Side-chain swaps in a minibinder against Bifidobacterium PhnA

The target is the PhnA protein from Bifidobacterium.

Target sequence: MGECRSCGAEVNRTYVADRLLDRLAKSEKKGTPKQMSDQCAKAGIRLPAATIRTWIHQKRLTPDPHGYVTLRDIVPLLRDRAR

Starting minibinder: SSLRREFERLVDFFFRNAAEIDELARRTGDERMMDAFDEIDDIFGDLITPEAIARSLSRREMAEAARLMAELFRLAGRHRDSRRARRLARRLAQ

Folding the sequences together gives this model.
Amino acid sequence: MGECRSCGAEVNRTYVADRLLDRLAKSEKKGTPKQMSDQCAKAGIRLPAATIRTWIHQKRLTPDPHGYVTLRDIVPLLRDRAR
Amino acid sequence: SSLRREFERLVDFFFRNAAEIDELARRTGDERMMDAFDEIDDIFGDLITPEAIARSLSRREMAEAARLMAELFRLAGRHRDSRRARRLARRLAQ
Repeated sequence: MGECRSCGAEVNRTYVADRLLDRLAKSEKKGTPKQMSDQCAKAGIRLPAATIRTWIHQKRLTPDPHGYVTLRDIVPLLRDRAR
Repeated sequence: SSLRREFERLVDFFFRNAAEIDELARRTGDERMMDAFDEIDDIFGDLITPEAIARSLSRREMAEAARLMAELFRLAGRHRDSRRARRLARRLAQ
């Protein structure tokens, strides 16, 4: 039973990815699929606008009357994609 | 008009498959696929639906988008879809 277990809890790549997604989920930013794709890219997450448009077409995302979607609504779909 | 409706149907078909094709691009790290997605995103801009895209793009823009969708289909191994999109791109470019 090593002491390193109690003080050196292992940080894995899933934990780091979840923290990035949690941060995106807290953002109230909204915009077009292209604008949200650009926001994801700035956070280091590649998500083409075409994929966001696919999700709208599939009714997994519902844009507002201006055509805007939110990062909050996109993050669950990004988590599913990461499986 | 007929070409514009064919293009709308191509965009609709592409949106049905774009998430799956992007998944392949991510898993393989294929920069050519990633570049093609970026160019399509730039052409479609802030437009969302196949109808809005087909109504708003010029014939030249439709031809370029169709060529890029054909390239994505080709790189994804969807050769029949690629040939169909490329034929439409040639007709749009005339």

Every effect described here comes from how a model rates a predicted interface, so structures and outcomes alike are computed rather than measured.

The first mutant, F14I/A19H, is a large predicted loss against the starting design, which serves as the template (the best design so far). Both positions lie in binder helix 1, where F14 rests on target A50 and A19 on target T54. With the swaps, the model cannot place the binder reliably. Isoleucine may lack the ring's reach, or histidine may crowd a spot suited to a methyl group, but the pair doesn't separate these possibilities.

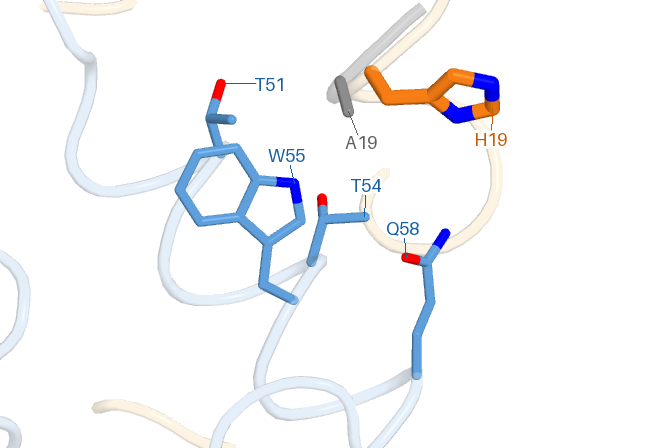
A19H laid onto the template's pose, with the old side chain in gray, the new one in orange, and target T51, T54, W55 and Q58 in blue. Each close-up shows one of several predicted models, with close polar atoms joined by dashes; the text counts only contacts that most of the models share.

R16Y/M34Y comes out about level with the template in the prediction and is not kept. In helix 1, R16 lies against target H57, whereas Y16 only grazes target T54 and Q58. In helix 2, Y34 takes over methionine's contact with target R46. That arginine also trades its salt bridge with binder D22 for one with binder E31, while D22 finds a hydrogen bond to target T51. The changes may roughly cancel.

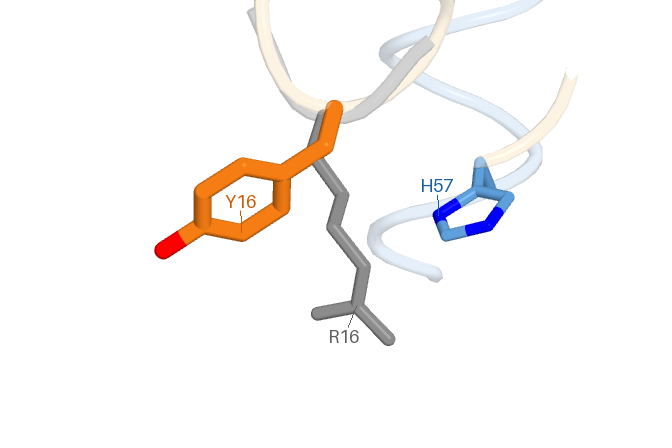
R16Y on the binder, shown with target H57.

M34L makes no real difference to the calculation, so the template stays. Leucine leans on target R46 as methionine does, plausibly because either can cover the hydrocarbon stretch of an arginine. Hydrogen bonds appear from the binder's A19 backbone to target T54 and from its D22 to target T51, without any clear benefit.

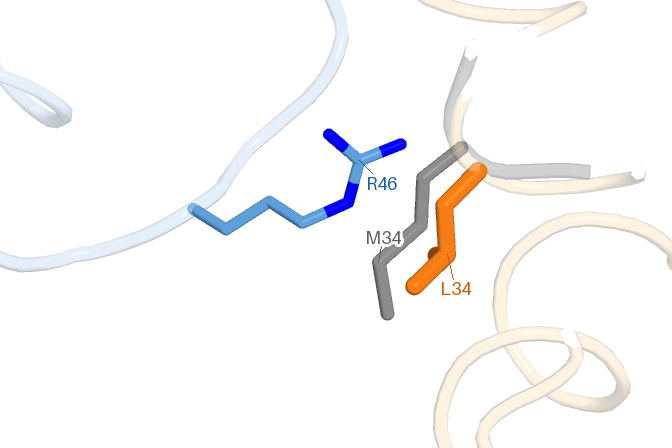
M34L on the binder, beside target R46.

M34Q/G45A is strongly disfavored by the calculation. In the template, M34 meets target R46, and G45, in the loop after helix 2, hydrogen bonds through its backbone to target R53. The mutant has no dependable bound structure. Glycine can take backbone angles that are costly for alanine, so the loop may be distorted, although the polar swap at 34 could also contribute.

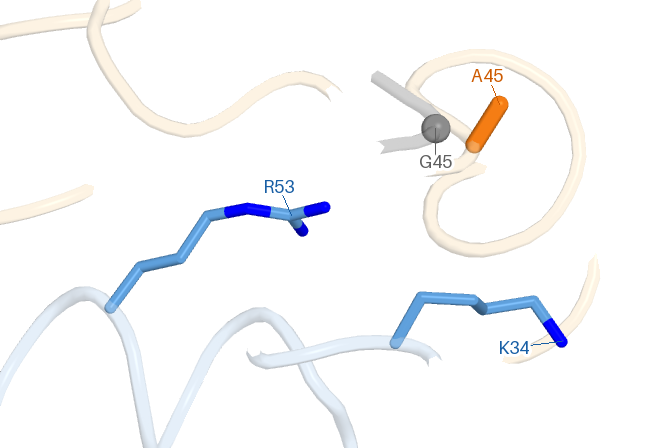
The binder's G45A swap, with target K34 and R53.

F37D is expected to be a much weaker binder. The F37 ring extends from helix 2 onto target P48 and A50, and with aspartate there the model settles on no convincing complex. Proline and alanine offer a nonpolar surface, so the likely cost is twofold: the packing is gone, and a carboxylate would have to shed water to sit in its place.

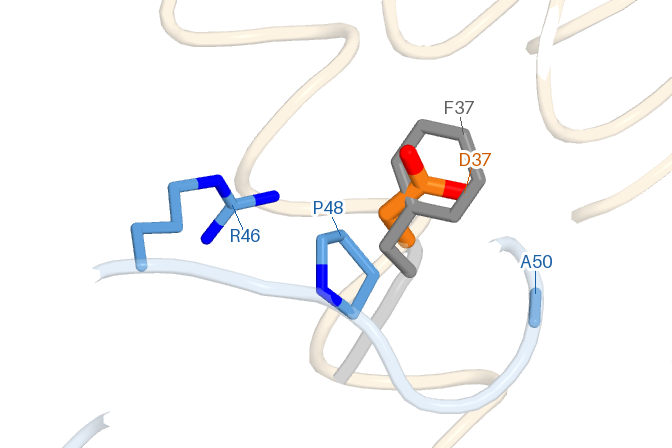
F37D on the binder, with target R46, P48 and A50.

A18W/I48W falls far behind in the prediction. Binder A18 in helix 1 sits against target A50, while binder I48 in the loop reaches target P33, I56 and G67. No trustworthy pose survives the two tryptophans. A bulky indole where an alanine already touches the target could hold the helix away, but either swap may be responsible.

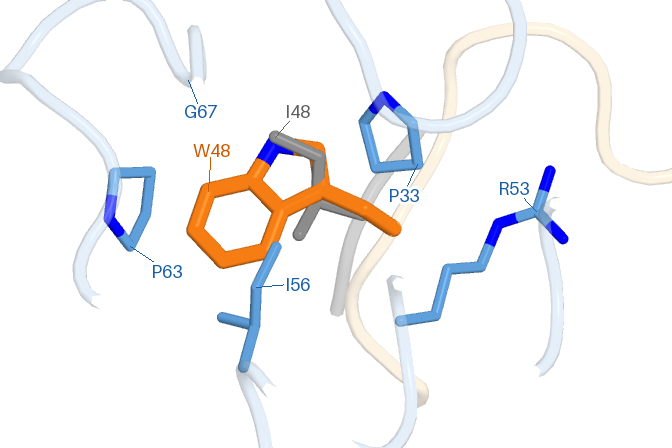
The binder's I48W swap, among target P33, R53, I56, P63 and G67.

M34A gives a predicted loss. Alanine still touches target R46 and even makes a backbone hydrogen bond to it. Elsewhere, binder D22 gains a hydrogen bond to target T51, and binder F15 loses contact with target H57. Since leucine is tolerated at 34, a reasonable reading is that a methyl group covers too little of the arginine.

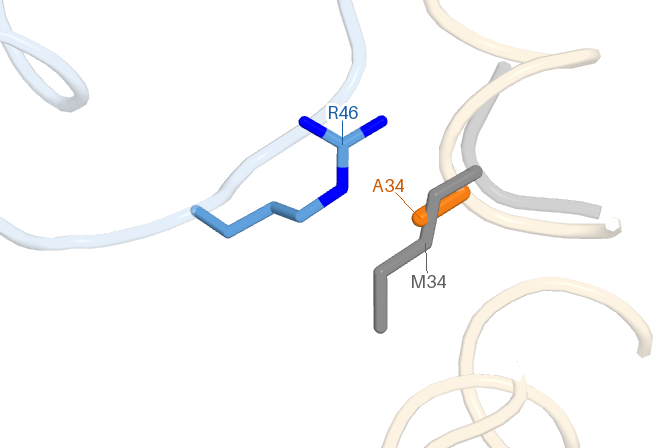
M34A on the binder, next to target R46.

For D46L/L47A, the predicted loss is large. These loop residues normally hold two target sites: D46 touches and hydrogen bonds to T32, and the binder's L47 backbone bonds to R53. The mutant's placement is too uncertain to read contacts from. A leucine side chain cannot replace aspartate's hydrogen bond, and alanine might support the loop less well, but their shares are unknown.

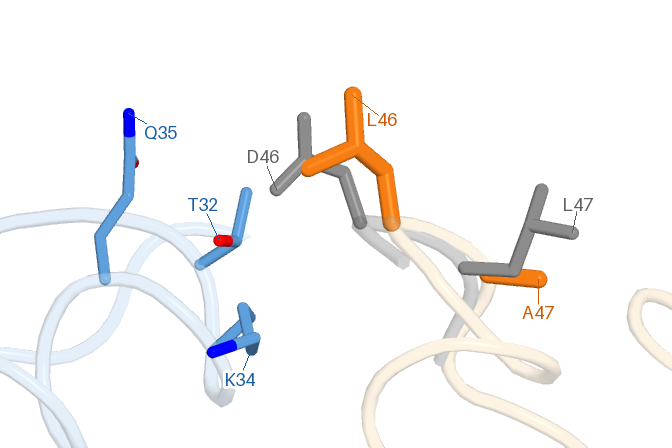
D46L and L47A on the binder, with target T32, K34 and Q35.

The calculation heavily disfavors D22L/R26Y. In helix 1 of the template, D22 forms salt bridges with target R46 and R81 and touches target P48, while R26 sits close to the like charge of target R81. The mutant yields no reliable complex. Tyrosine removes that like charge, but leucine gives up both salt bridges, which may outweigh any relief.

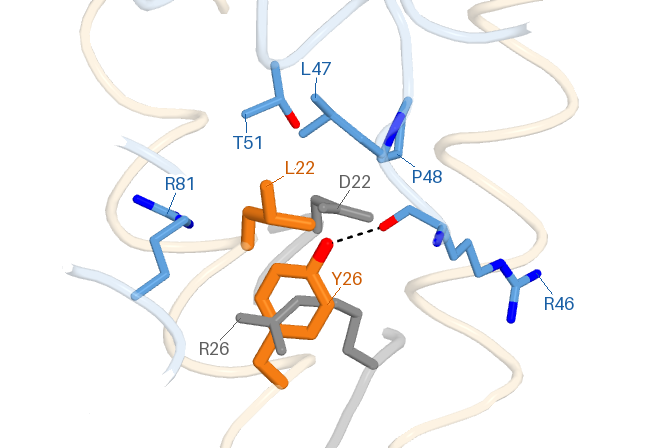
D22L and R26Y on the binder, with target R46, L47, P48, T51 and R81.

F15Y comes out behind in the prediction. This helix 1 residue keeps its packing against target R53 and H57 and its backbone hydrogen bond to target T54, and binder D38 even adds a salt bridge to target R46. The contacts don't explain the loss, though partly burying a hydroxyl without a partner is one possibility.

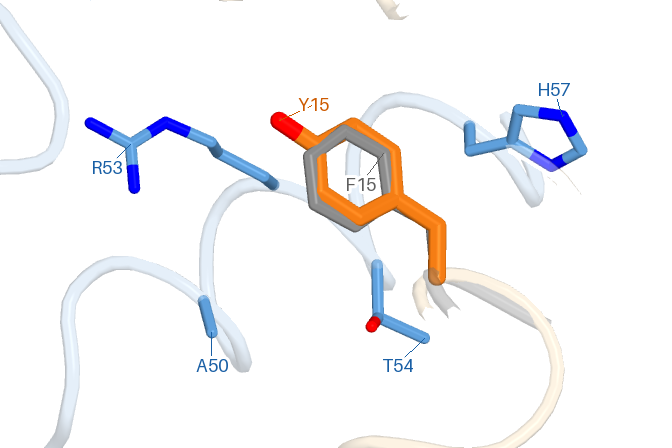
F15Y on the binder, with target A50, R53, T54 and H57.

R26E is a predicted gain and becomes the new template. Where the binder's arginine put a positive charge against target R81, glutamate forms salt bridges with both target R46 and R81. The binder's A19 backbone also picks up a hydrogen bond to target T54. Reversing the charge probably turns repulsion into attraction, and here binder D22, one helical turn away, is still in place.

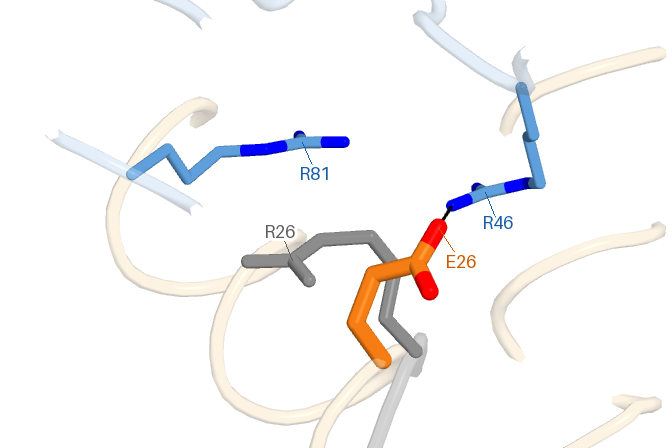
R26E on the binder, with target R46 and R81.

I21L/M34A is expected to be a far weaker binder than the R26E template. Position 21 in helix 1 has no lasting target contact with either side chain. A34 now only brushes target R46, and binder D41 loses its contact with target K34. M34A alone costs less on the earlier template, so I21L may disturb the binder's own packing, but the different backgrounds leave that uncertain.

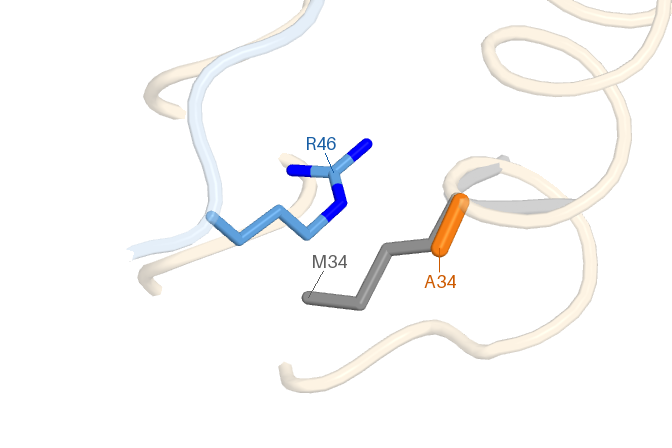
The binder's M34A swap, shown with target R46.

With D22T, the design lands well behind in the prediction, a large loss. Threonine keeps the contact with target P48 and hydrogen bonds to target T51, but cannot form aspartate's salt bridges to target R46 and R81. Target R46 pairs with binder E31 and D38 instead of E26, and the binder also loses F14's contact with target A50 and A19's hydrogen bond to target T54. The charge at 22 appears to position helix 1 in a way that salt bridges elsewhere cannot replace.

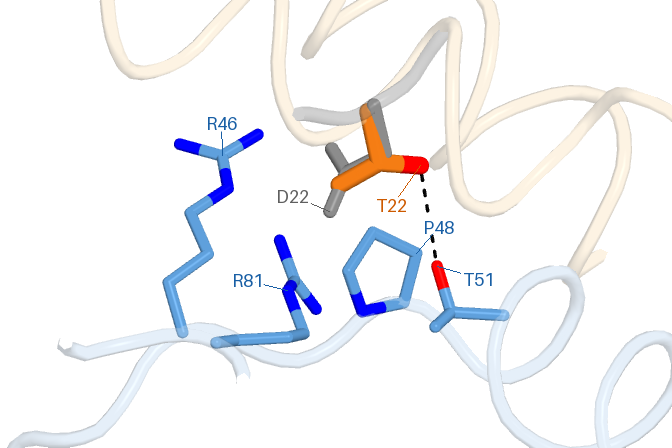
D22T on the binder, with target R46, P48, T51 and R81.

T49S/I53T is favored by the calculation, and both swaps join R26E in the template. Neither binder position, 49 in the loop or 53 in helix 3, touches the target consistently before or after. The new contacts are in helix 1, where the A18 backbone hydrogen bonds to target T54 and A19 meets target T51. This suggests an indirect adjustment in how the binder sits, which can't be credited to either swap alone.

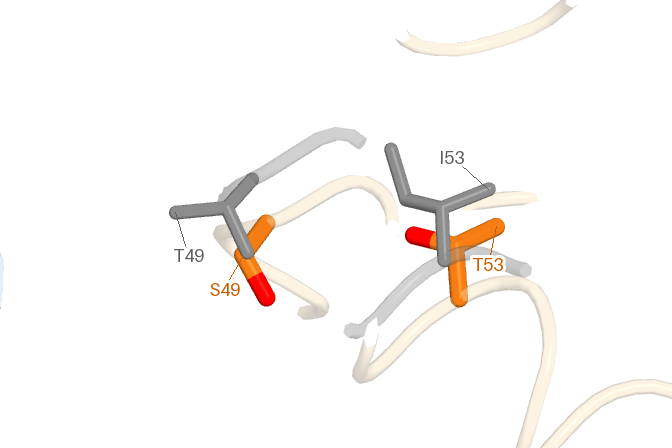
T49S and I53T on the binder, with no target residue near enough to draw.

M34Q is expected to be a weaker binder than this updated template. Glutamine still lies against target R46, so the contacts alone give no reason. It is close to methionine in length but ends in a polar amide. Together with the leucine, tyrosine and alanine mutants, this suggests that position 34 needs a fair amount of nonpolar surface.

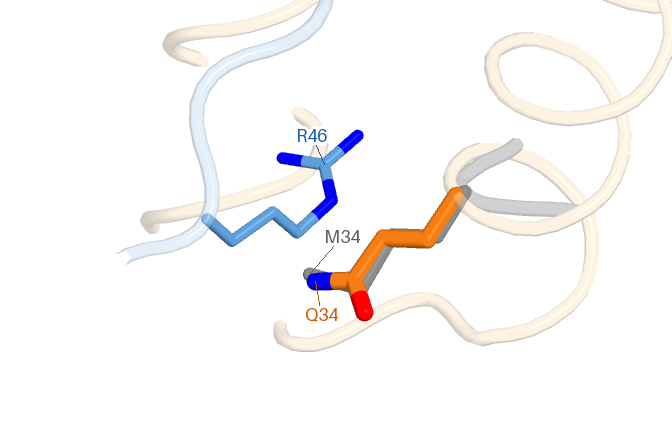
M34Q on the binder, beside target R46.

D41G/D46E brings a steep predicted loss. Binder D41 in helix 2 nestles against target K34, P48 and A49 and hydrogen bonds to the backbone of target A49 and A50, while binder D46 bonds to target T32. The model finds no firm arrangement for the mutant. Glycine removes the side chain at 41 and tends to loosen helices, making it the likelier cause, though the longer acid at 46 isn't tested alone.

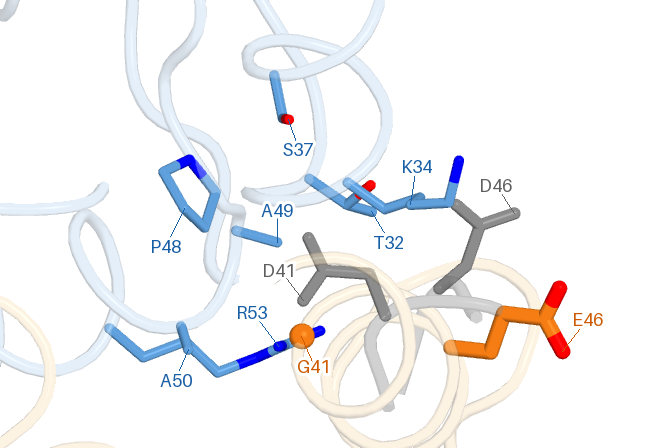
D41G and D46E laid onto the template's pose, with target T32, K34, S37, P48, A49, A50 and R53.

F14T is sharply disfavored by the calculation. Phenylalanine reaches target A50, whereas threonine makes no stable target contact. Binder F15 now touches A50 and leaves target R53, and the recently gained contacts of binder A18 with target T54 and binder A19 with target T51 disappear. New contacts by binder D22 and E26 don't compensate. The large ring seems to help seat all of helix 1, which would also fit the F14I/A19H result.

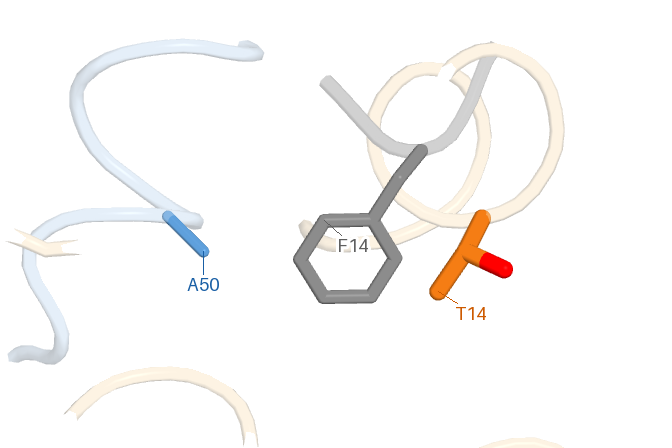
F14T on the binder, with target A50.

I48P comes out ahead in the prediction and is carried into the template. Before the swap, the loop's I48 touches only target G67, having lost the wider contacts it has in the starting design. The proline merely skims target R53, so direct contacts don't account for the gain. Proline restricts the backbone and may steady the loop that presents binder G45, D46 and L47.

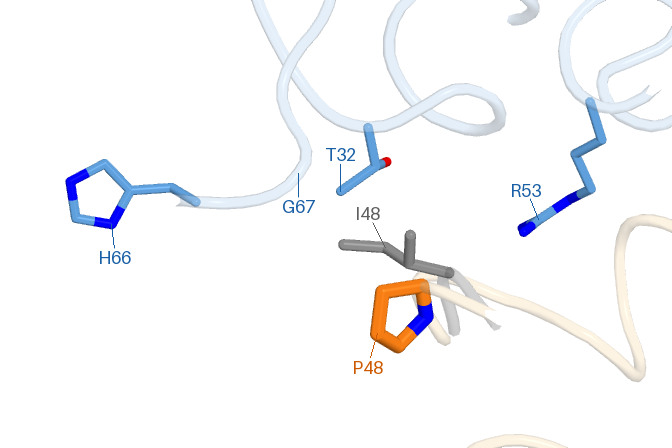
I48P on the binder, with target T32, R53, H66 and G67.

D41E produces a large predicted loss. Glutamate still touches target A49 and finds a hydrogen bond to target S37, but gives up the bonds to the backbone of target A49 and A50 and the packing against target K34 and P48. Binder D42 also loses its salt bridge with target K34. As the charge is unchanged, geometry is the probable cause: an extra methylene carries the carboxylate past the backbone NH groups that aspartate fits.

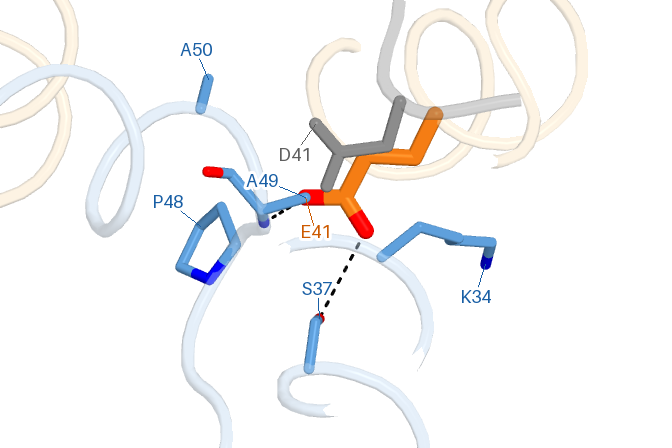
D41E on the binder, with target K34, S37, P48, A49 and A50.

The best design overall is R26E/I48P/T49S/I53T. It has a confidently modelled interface and is expected to be a much stronger binder than the starting design.

Final sequence: SSLRREFERLVDFFFRNAAEIDELAERTGDERMMDAFDEIDDIFGDLPSPEATARSLSRREMAEAARLMAELFRLAGRHRDSRRARRLARRLAQ

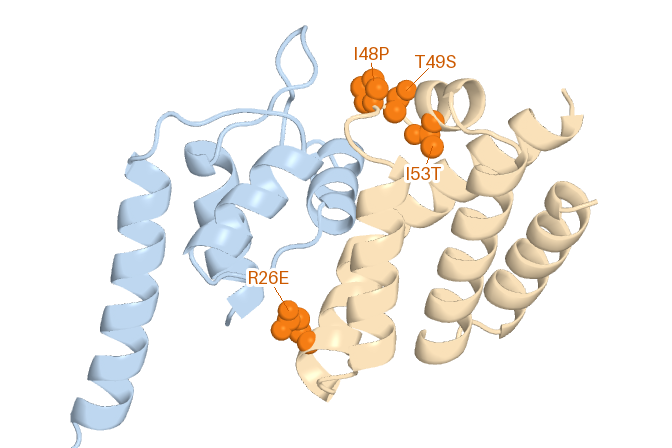
The final complex, with the target in pale blue, the binder in pale orange, and side chains that differ from the start as orange spheres.

Against this target, the predictions favor well-placed acids around a nonpolar center. Binder positions 22 and 26 do best with negative charges facing target R46 and R81. Position 41 calls for aspartate specifically, apparently because its length suits the backbone of target A49 and A50. Phenylalanines at binder 14 and 37 cover the patch formed by target P48 and A50, phenylalanine beats tyrosine at 15, and 34 prefers a sizeable nonpolar residue such as methionine or leucine against target R46.

The calculation also favors proline at binder 48 and the S49/T53 pair, perhaps for their effect on the binder's shape. Keeping the binder's small A18 and A19 and its G45, D46 and L47 loop looks prudent, although that evidence comes only from double mutants. The things to avoid are a positive charge at 26, an uncharged residue at 22, a longer acid at 41, and small or polar replacements at 14, 34 and 37.